# Fitting a nanobody to a Mesorhizobium DUF3768 protein

This site on a DUF3768 domain-containing protein from Mesorhizobium posed a mixed chemical problem. Acidic loops carrying a tyrosine lay beside strands bearing hydrophobic side chains and lysines, so a binder had to cover nonpolar surface while satisfying nearby polar groups. All structures and binding effects described here were predicted, not measured.

Target sequence: MSRALDGTVIKTRSLNDDLRIHRLGGSIVITSGISALGPSTVRDIISAITAFDGFTSENDPYGEHDCAVMTVSEMKIIWKIDYYDLSRRYHSPGPSDRNVTSRVMTIMRAGEY

Starting nanobody: QVKLEESGGGLVQAGGSLRLSCAASGSLFIMLYMGWFRQAPGKEREFVADISISSGRTYYADSVKGRFTIYRDNYKNTVYLQMNSLKPEDTAVYYCNAYILIDQKKYWGQGTQVTVSS

Backbone model:
């Protein structure tokens, strides 16, 4: 029996990109460290995340487009998409299936972690 | 600093099994994946397997597919490599590695020797 790993990855990536680029299919949350930068800077950060294309075989070897570190206006930030079940209490049973997944992208400053 | 400590290497007869362990410690600010490379004398270091920390997805070199299994401990920053049906050509020093997102950098262990006798 052959696995459909590439197909599952492609679908997961597509759902992650829908959230990151189009703000569809999930929630975007920011940490207090990001919020404290003010609304203009927050908009700049979100725009930079939308435009990000720096995925490589080393930083994204599975091709899910689910997280990255980037510099925006001389600030190092992290964004990361997590896959929860619909209650948001547990991991999603199927991250490639939007019907069972609550997808959440969190944006944070590098020093907050 | 990030520290990776391998264990479980040793001498085993062809056809036998070994399980390697690698424990990560230190500043593990979003560890994306852990995995194994190996290096036989006079050869370049080659990829063996890795596992995504967040998703659990695995990837294997063709030479070990079906014989080796990588998996992680859900409660620790530890990865295991179960090596079955070992062959003399599997003889090498096995190096654990981990990628830490904030550092944008791969870290390596000291290595553990695996020797498969005929």
């Amino acid at each position: 029996m052959s696995r459909a790993l590439d197909g599952t990855v492609i679908k997961t990536r597509s759902l992650n990109d829908d959230l990151r680029i189009h703000r569809l299919g999930g929630s975007i949350v920011i940490t207090s460290g990001i919020s404290a930068l003010g609304p203009s800077t927050v908009r700049d950060i979100i725009s930079a995340i939308t435009a990000f294309d720096g995925f490589t075989s080393e930083n994204d070897p599975y091709g899910e487009h689910d997280c990255a570190v980037m510099t925006v206006s001389e600030m190092k930030i992290i964004w990361k998409i997590d896959y929860y079940d619909l209650s948001r209490r547990y991991h999603s049973p199927g991250p490639s299936d939007r019907n069972v997944t609550s997808r959440v992208m969190t944006i944070m400053r590098a020093g907050e972690y | 600093q990030v520290k990776l400590e391998e264990s479980g290497g040793g001498l085993v007869q062809a056809g036998g099994s070994l399980r390697l362990s690698c424990a990560a410690s230190g500043s593990l600010f979003i560890m994306l994946y852990m995995g194994w490379f190996r290096q036989a004398p006079g050869k370049e270091r080659e990829f063996v397997a890795d596992i995504s920390i967040s998703s659990g997805r695995t990837y294997y070199a063709d030479s070990v597919k079906g014989r080796f299994t990588i998996y992680r401990d859900n409660y620790k920053n530890t990865v295991y490599l179960q090596m079955n049906s070992l062959k003399p050509e599997d003889t090498a020093v096995y190096y654990c590695n981990a990628y830490i997102l904030i550092d944008q950098k791969k870290y390596w262990g000291q290595g553990t020797q695996v020797t498969v006798s005929s």

Numbering is sequential along each chain and follows no antibody scheme. Initially, the binder's CDR2 gathered around target Y62, while CDR1 and CDR3 spanned the loop at target E58 and the strands around target C67 and I78.

## Mutant 1

The swaps I30V, Y59R and Y99E scored far below the starting design and gave no reliable pose. Binder I30 had packed against target I78, K80 and Y113, Y59 had grazed target Y62, and Y99 had rested on target E58 and N59. Glutamate may have been repelled by E58, though that swap was not isolated.

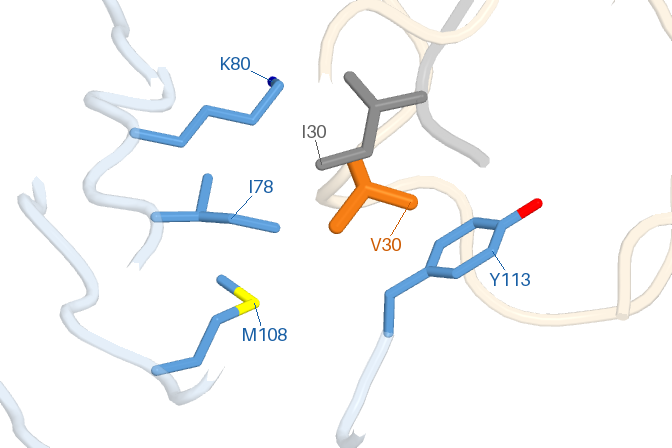
I30V beside target I78, K80, M108 and Y113, with the old side chain gray, the new one orange and target residues blue. Here and below, any dashes link polar atoms that lie close in one sampled model; some don't hold up in repeat predictions, and the text doesn't count them.

## Mutant 2

Pairing S52G with Y99F also scored far below the start, leaving the pose uncertain. Binder S52 had lain against target Y62 with a backbone hydrogen bond. Glycine may have loosened CDR2, or the polar target loop may have favored the hydroxyl of binder Y99.

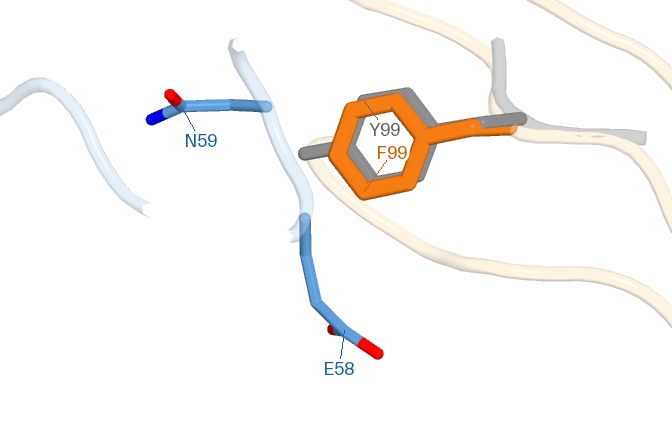
Y99F beside target E58 and N59.

## Mutant 3

With F29Y and L101I, the design scored level with the start, and neither swap was kept. Binder F29 had contacted target I78 and Y113, whereas tyrosine only brushed Y113. In CDR3, isoleucine covered target C67, A68 and V69 as leucine had, consistent with a conservative exchange.

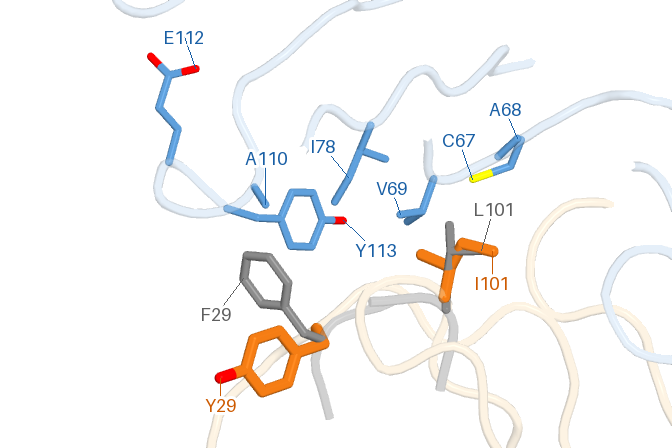
L101I and F29Y near target C67, A68, V69, I78 and Y113.

## Mutant 4

L32F and Y59F together scored far below the start, and no dependable complex emerged. Binder L32 in CDR1 had touched target C67, where a bulkier ring may not have fitted. The hydroxyl lost from binder position 59, near target Y62, could also have mattered.

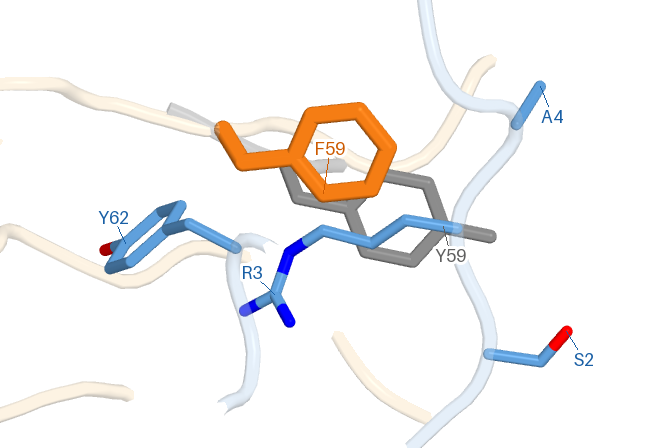
Y59F beside target S2, R3, A4 and Y62.

## Mutant 5

The CDR2 swaps D50Y and R57T scored far below the start, without a settled pose. Both original residues had hydrogen-bonded to target Y62, and binder R57 had also formed a salt bridge with target E64. Replacing a compact acid with a large ring plausibly disrupted this polar cluster.

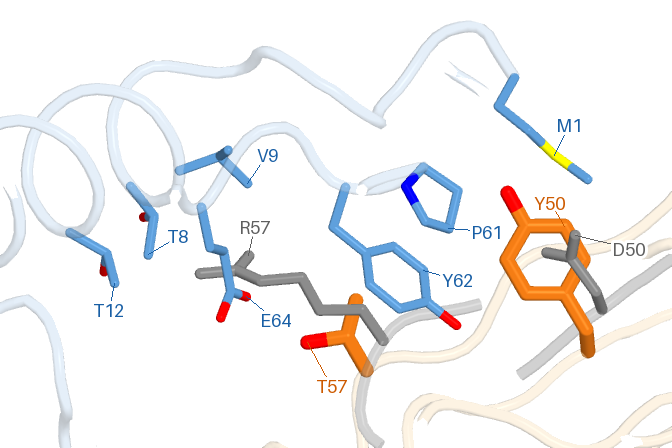
R57T and D50Y near target V9, P61, Y62 and E64.

## Mutant 6

A mutant carrying Y59I and L101M scored below the start. Binder I59 packed against target R3 and Y62, and M101 still covered target C67, A68 and V69. However, binder R57 lost its backbone hydrogen bond to target Y62, which may have outweighed the added packing.

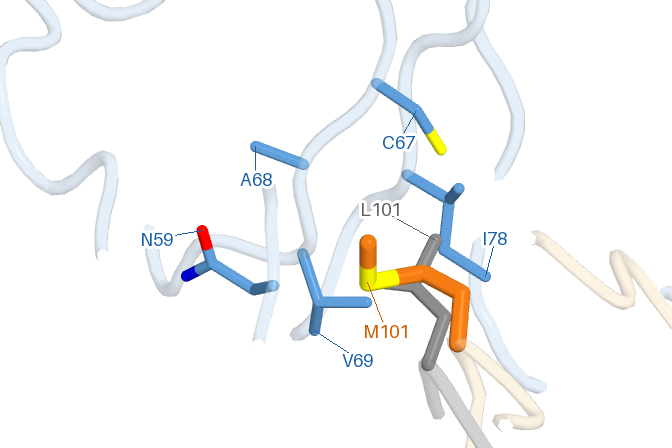
L101M beside target C67, A68, V69 and I78.

## Mutant 7

Combining S55K with L101I scored below the start. Binder S55 had scarcely reached target E64, whereas lysine formed a salt bridge with target D66, bonded to the backbone of I81 and lay against Y83. Meanwhile, binder I101 missed target C67, and D50 lost its backbone hydrogen bond to target Y62. The new contacts apparently did not repay these losses.

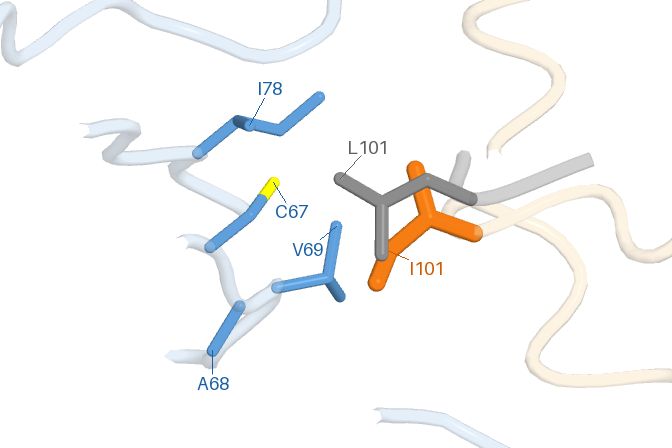
L101I beside target C67, A68, V69 and I78.

## Mutant 8

S54P plus Y59R scored about the same as the start, which remained the best design so far. Proline gave up a marginal contact with target D66, while arginine settled against target Y62. Both CDR2 positions had been peripheral, which may explain the tolerance.

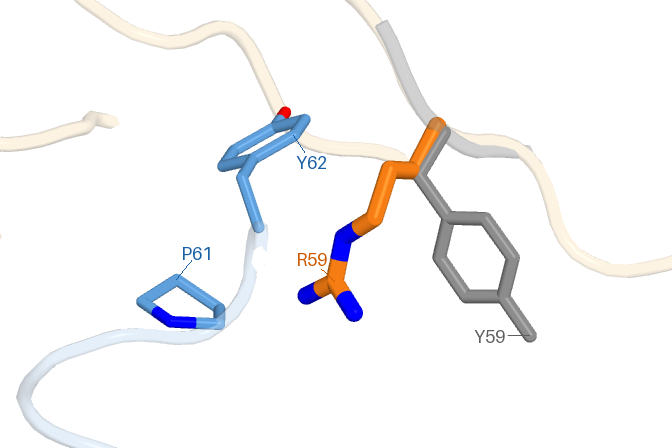
Y59R beside target P61 and Y62.

## Mutant 9

I30F and R57S scored above the start, and both were carried forward. Binder F30 kept the contacts with target I78, K80 and Y113 and also reached C67. Binder S57 surrendered the salt bridge to target E64 but kept the backbone hydrogen bond to Y62, against which binder Y59 now packed. Fuller strand coverage or a less crowded CDR2 could explain the gain.

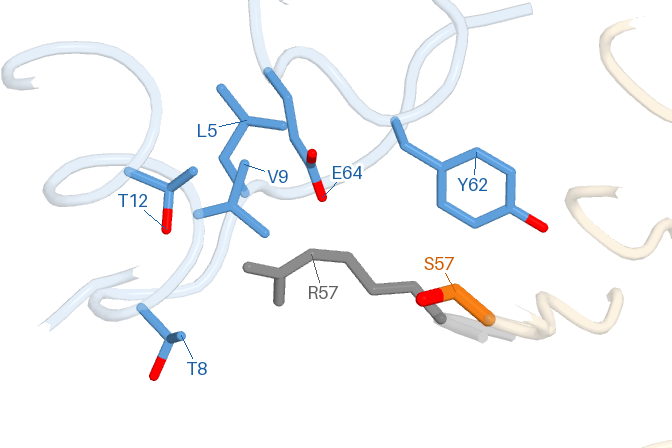
R57S near target V9, Y62 and E64.

## Mutant 10

Adding Y33W and Y59R scored below the best design so far. In CDR1, tryptophan preserved the hydrogen bond to the backbone of target E58 but no longer packed against that residue. Binder Y59 had rested on target R3, so arginine brought like charges together, and binder D50 lost its salt bridge to R3. Repulsion was a plausible contributor.

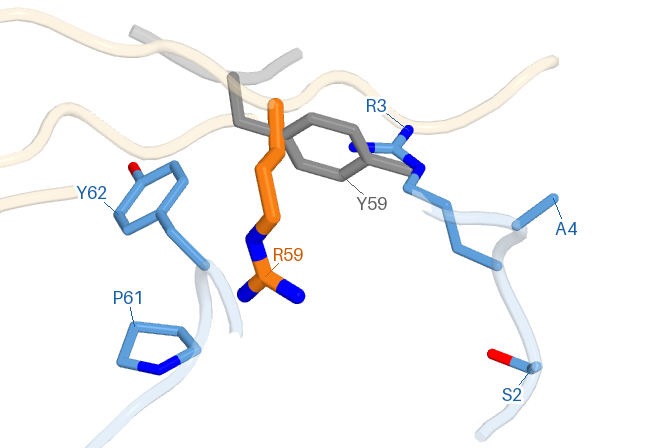
Y59R near target R3, P61 and Y62.

## Mutant 11

Together, S57R, Y59V and L101V scored far below the best design so far. Binder R57 formed salt bridges with target D6 and E64, but both it and D50 lacked the earlier backbone hydrogen bonds to target Y62. Binder V59 kept tyrosine's partners, while the shorter V101 held only target V69. Charge pairing seemingly could not replace the lost bonding and packing.

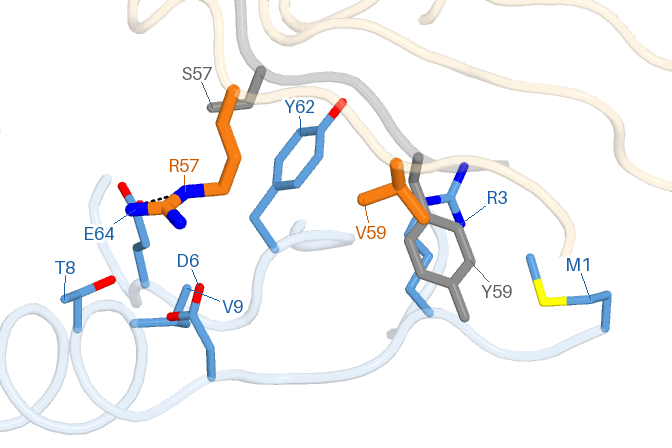
S57R and Y59V near target R3, D6, V9, Y62 and E64.

## Mutant 12

The F30Q and S52M mutant scored on a par with the best design so far and was set aside. Glutamine lost the ring's contacts with target C67, I78, K80 and Y113, while methionine stayed against target Y62. Binder Y59 gained a backbone hydrogen bond to Y62, but the contacts did not clearly explain why losing so much packing cost so little.

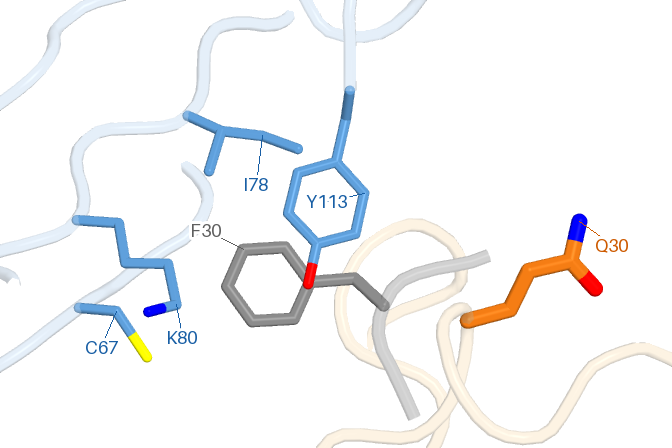
F30Q beside target C67, I78, K80 and Y113.

## Mutant 13

With Y33K, D50E and S57M, the score fell far below that of the best design so far, and the binder could not be placed reliably. Binder Y33 had engaged target E58 and P61, D50 had linked target R3 and Y62, and S57 had bonded to Y62. Long, flexible replacements may have suited these close contacts poorly.

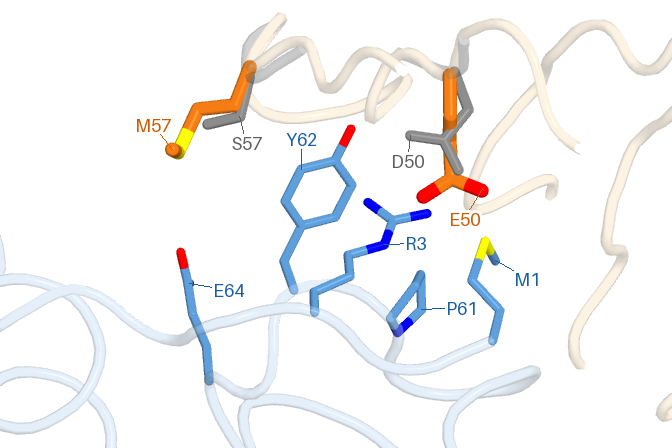
D50E and S57M, laid onto the earlier design's pose, near target R3, P61, Y62 and E64.

## Mutant 14

S52N with S57R scored far below the best design so far. Binder N52 added a backbone hydrogen bond to target Y62, but R57 left that tyrosine for a salt bridge with target E64. Binder D50 again lost its backbone bond to Y62, suggesting that restoring arginine unsettled CDR2.

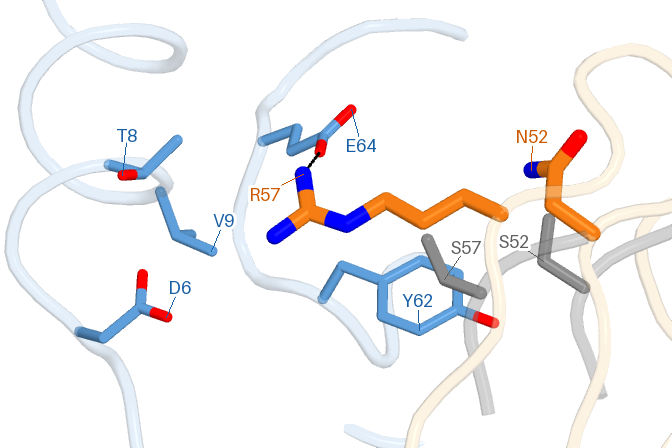
S57R and S52N near target D6, V9, Y62 and E64.

## Mutant 15

The leucine swaps F30L and Y59L scored far below the best design so far. Binder L30 retained only target I78 and K80, while L59 added target P61. Binder D50 and S57 lost backbone hydrogen bonds to target Y62, although I51 and S52 gained them, and D50 lost its salt bridge to target R3. Since mutant 12 had tolerated glutamine at position 30, the CDR2 rearrangement seemed the likelier cause.

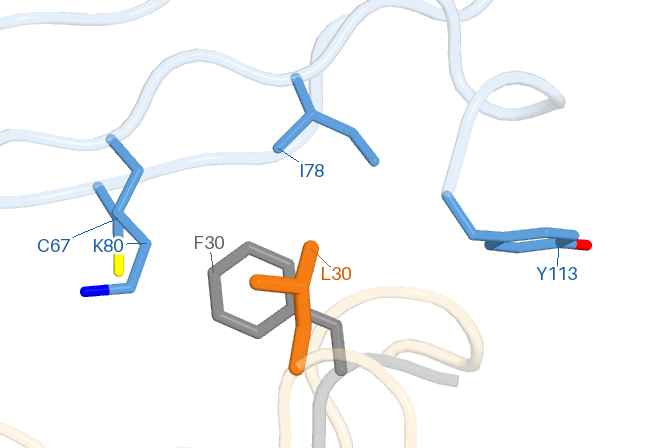
F30L beside target C67, I78, K80 and Y113.

## Mutant 16

S52K and L101I scored above the best design so far, and both were kept. Binder K52 stayed against target Y62 and formed salt bridges with E64 and D66, while binder Y59 gained a backbone hydrogen bond to Y62. Binder I101 retained only target V69. Lysine's fit to the acidic loop was the more plausible benefit, though it was never tested alone.

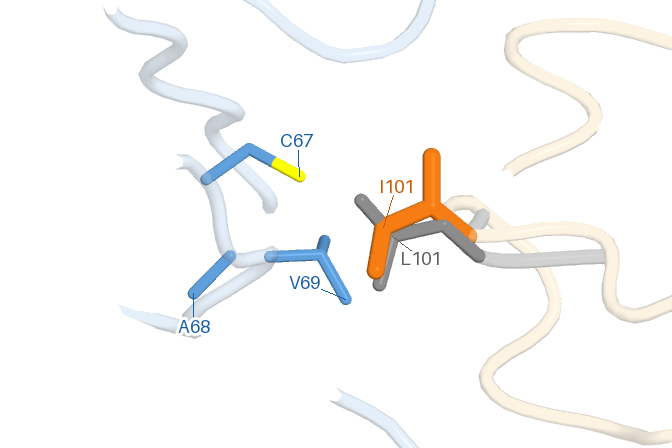
L101I beside target C67, A68 and V69.

## Mutant 17

Introducing L32S, S54G and I100S scored above mutant 16, and all were retained. Serine at binder position 32 eased away from target N59, G54 skimmed target Y83 rather than D66, and position 100 still made no lasting contact. Elsewhere, binder S55 and S57 gained hydrogen bonds to target E64 as K52 released it, and binder I101 shifted from target V69 to C67. Smaller side chains may have let the loops resettle.

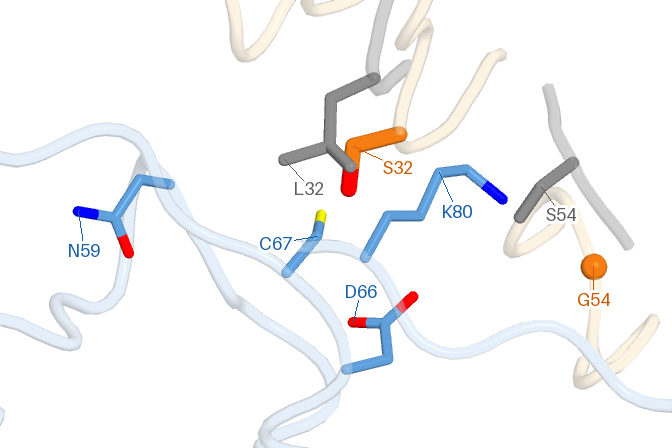
L32S and S54G near target N59, D66, C67 and K80.

## The final design and the target's preferences

Mutant 17 was the best overall, scoring far above the start with a confidently predicted interface. It carried I30F, L32S, S52K, S54G, R57S, I100S and L101I.

Final sequence: QVKLEESGGGLVQAGGSLRLSCAASGSLFFMSYMGWFRQAPGKEREFVADIKIGSGSTYYADSVKGRFTIYRDNYKNTVYLQMNSLKPEDTAVYYCNAYSIIDQKKYWGQGTQVTVSS

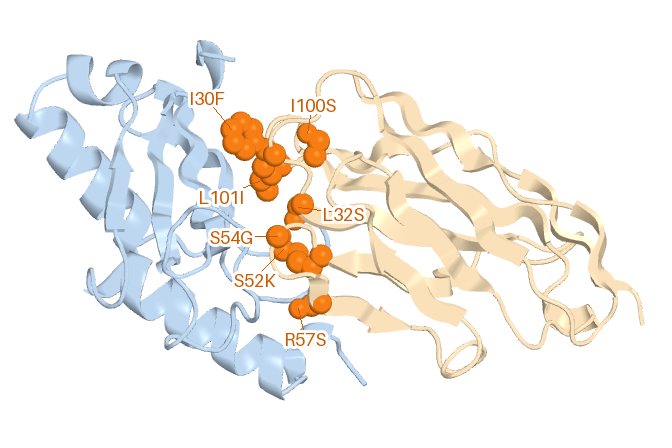
The final complex, with the target pale blue, the binder pale orange and side chains that differ from the start as orange spheres.

The predictions favored a CDR2 fitted closely around target Y62. That meant aspartate at binder position 50 to link target Y62 and R3, serine at 57 for short-range hydrogen bonding, tyrosine at 59 for packing, and lysine at 52 to reach target D66. Binder Y33 and Y99 covered the loop around target E58. On the strands, the preferred design placed binder F30 and I102 against target I78, and I101 against target C67 and A68, although the ring at 30 was not indispensable. Small residues at binder positions 32, 54 and 100 were favored as a group.

The predictions disfavored combinations that replaced binder Y33, D50 or Y99, enlarged position 32 or restored arginine at 57, and no mutant replacing Y59 improved the score. Because swaps always came together, these assignments remained inferences. Added salt bridges accompanied better predicted binding only when binder D50 kept its backbone hydrogen bond to target Y62.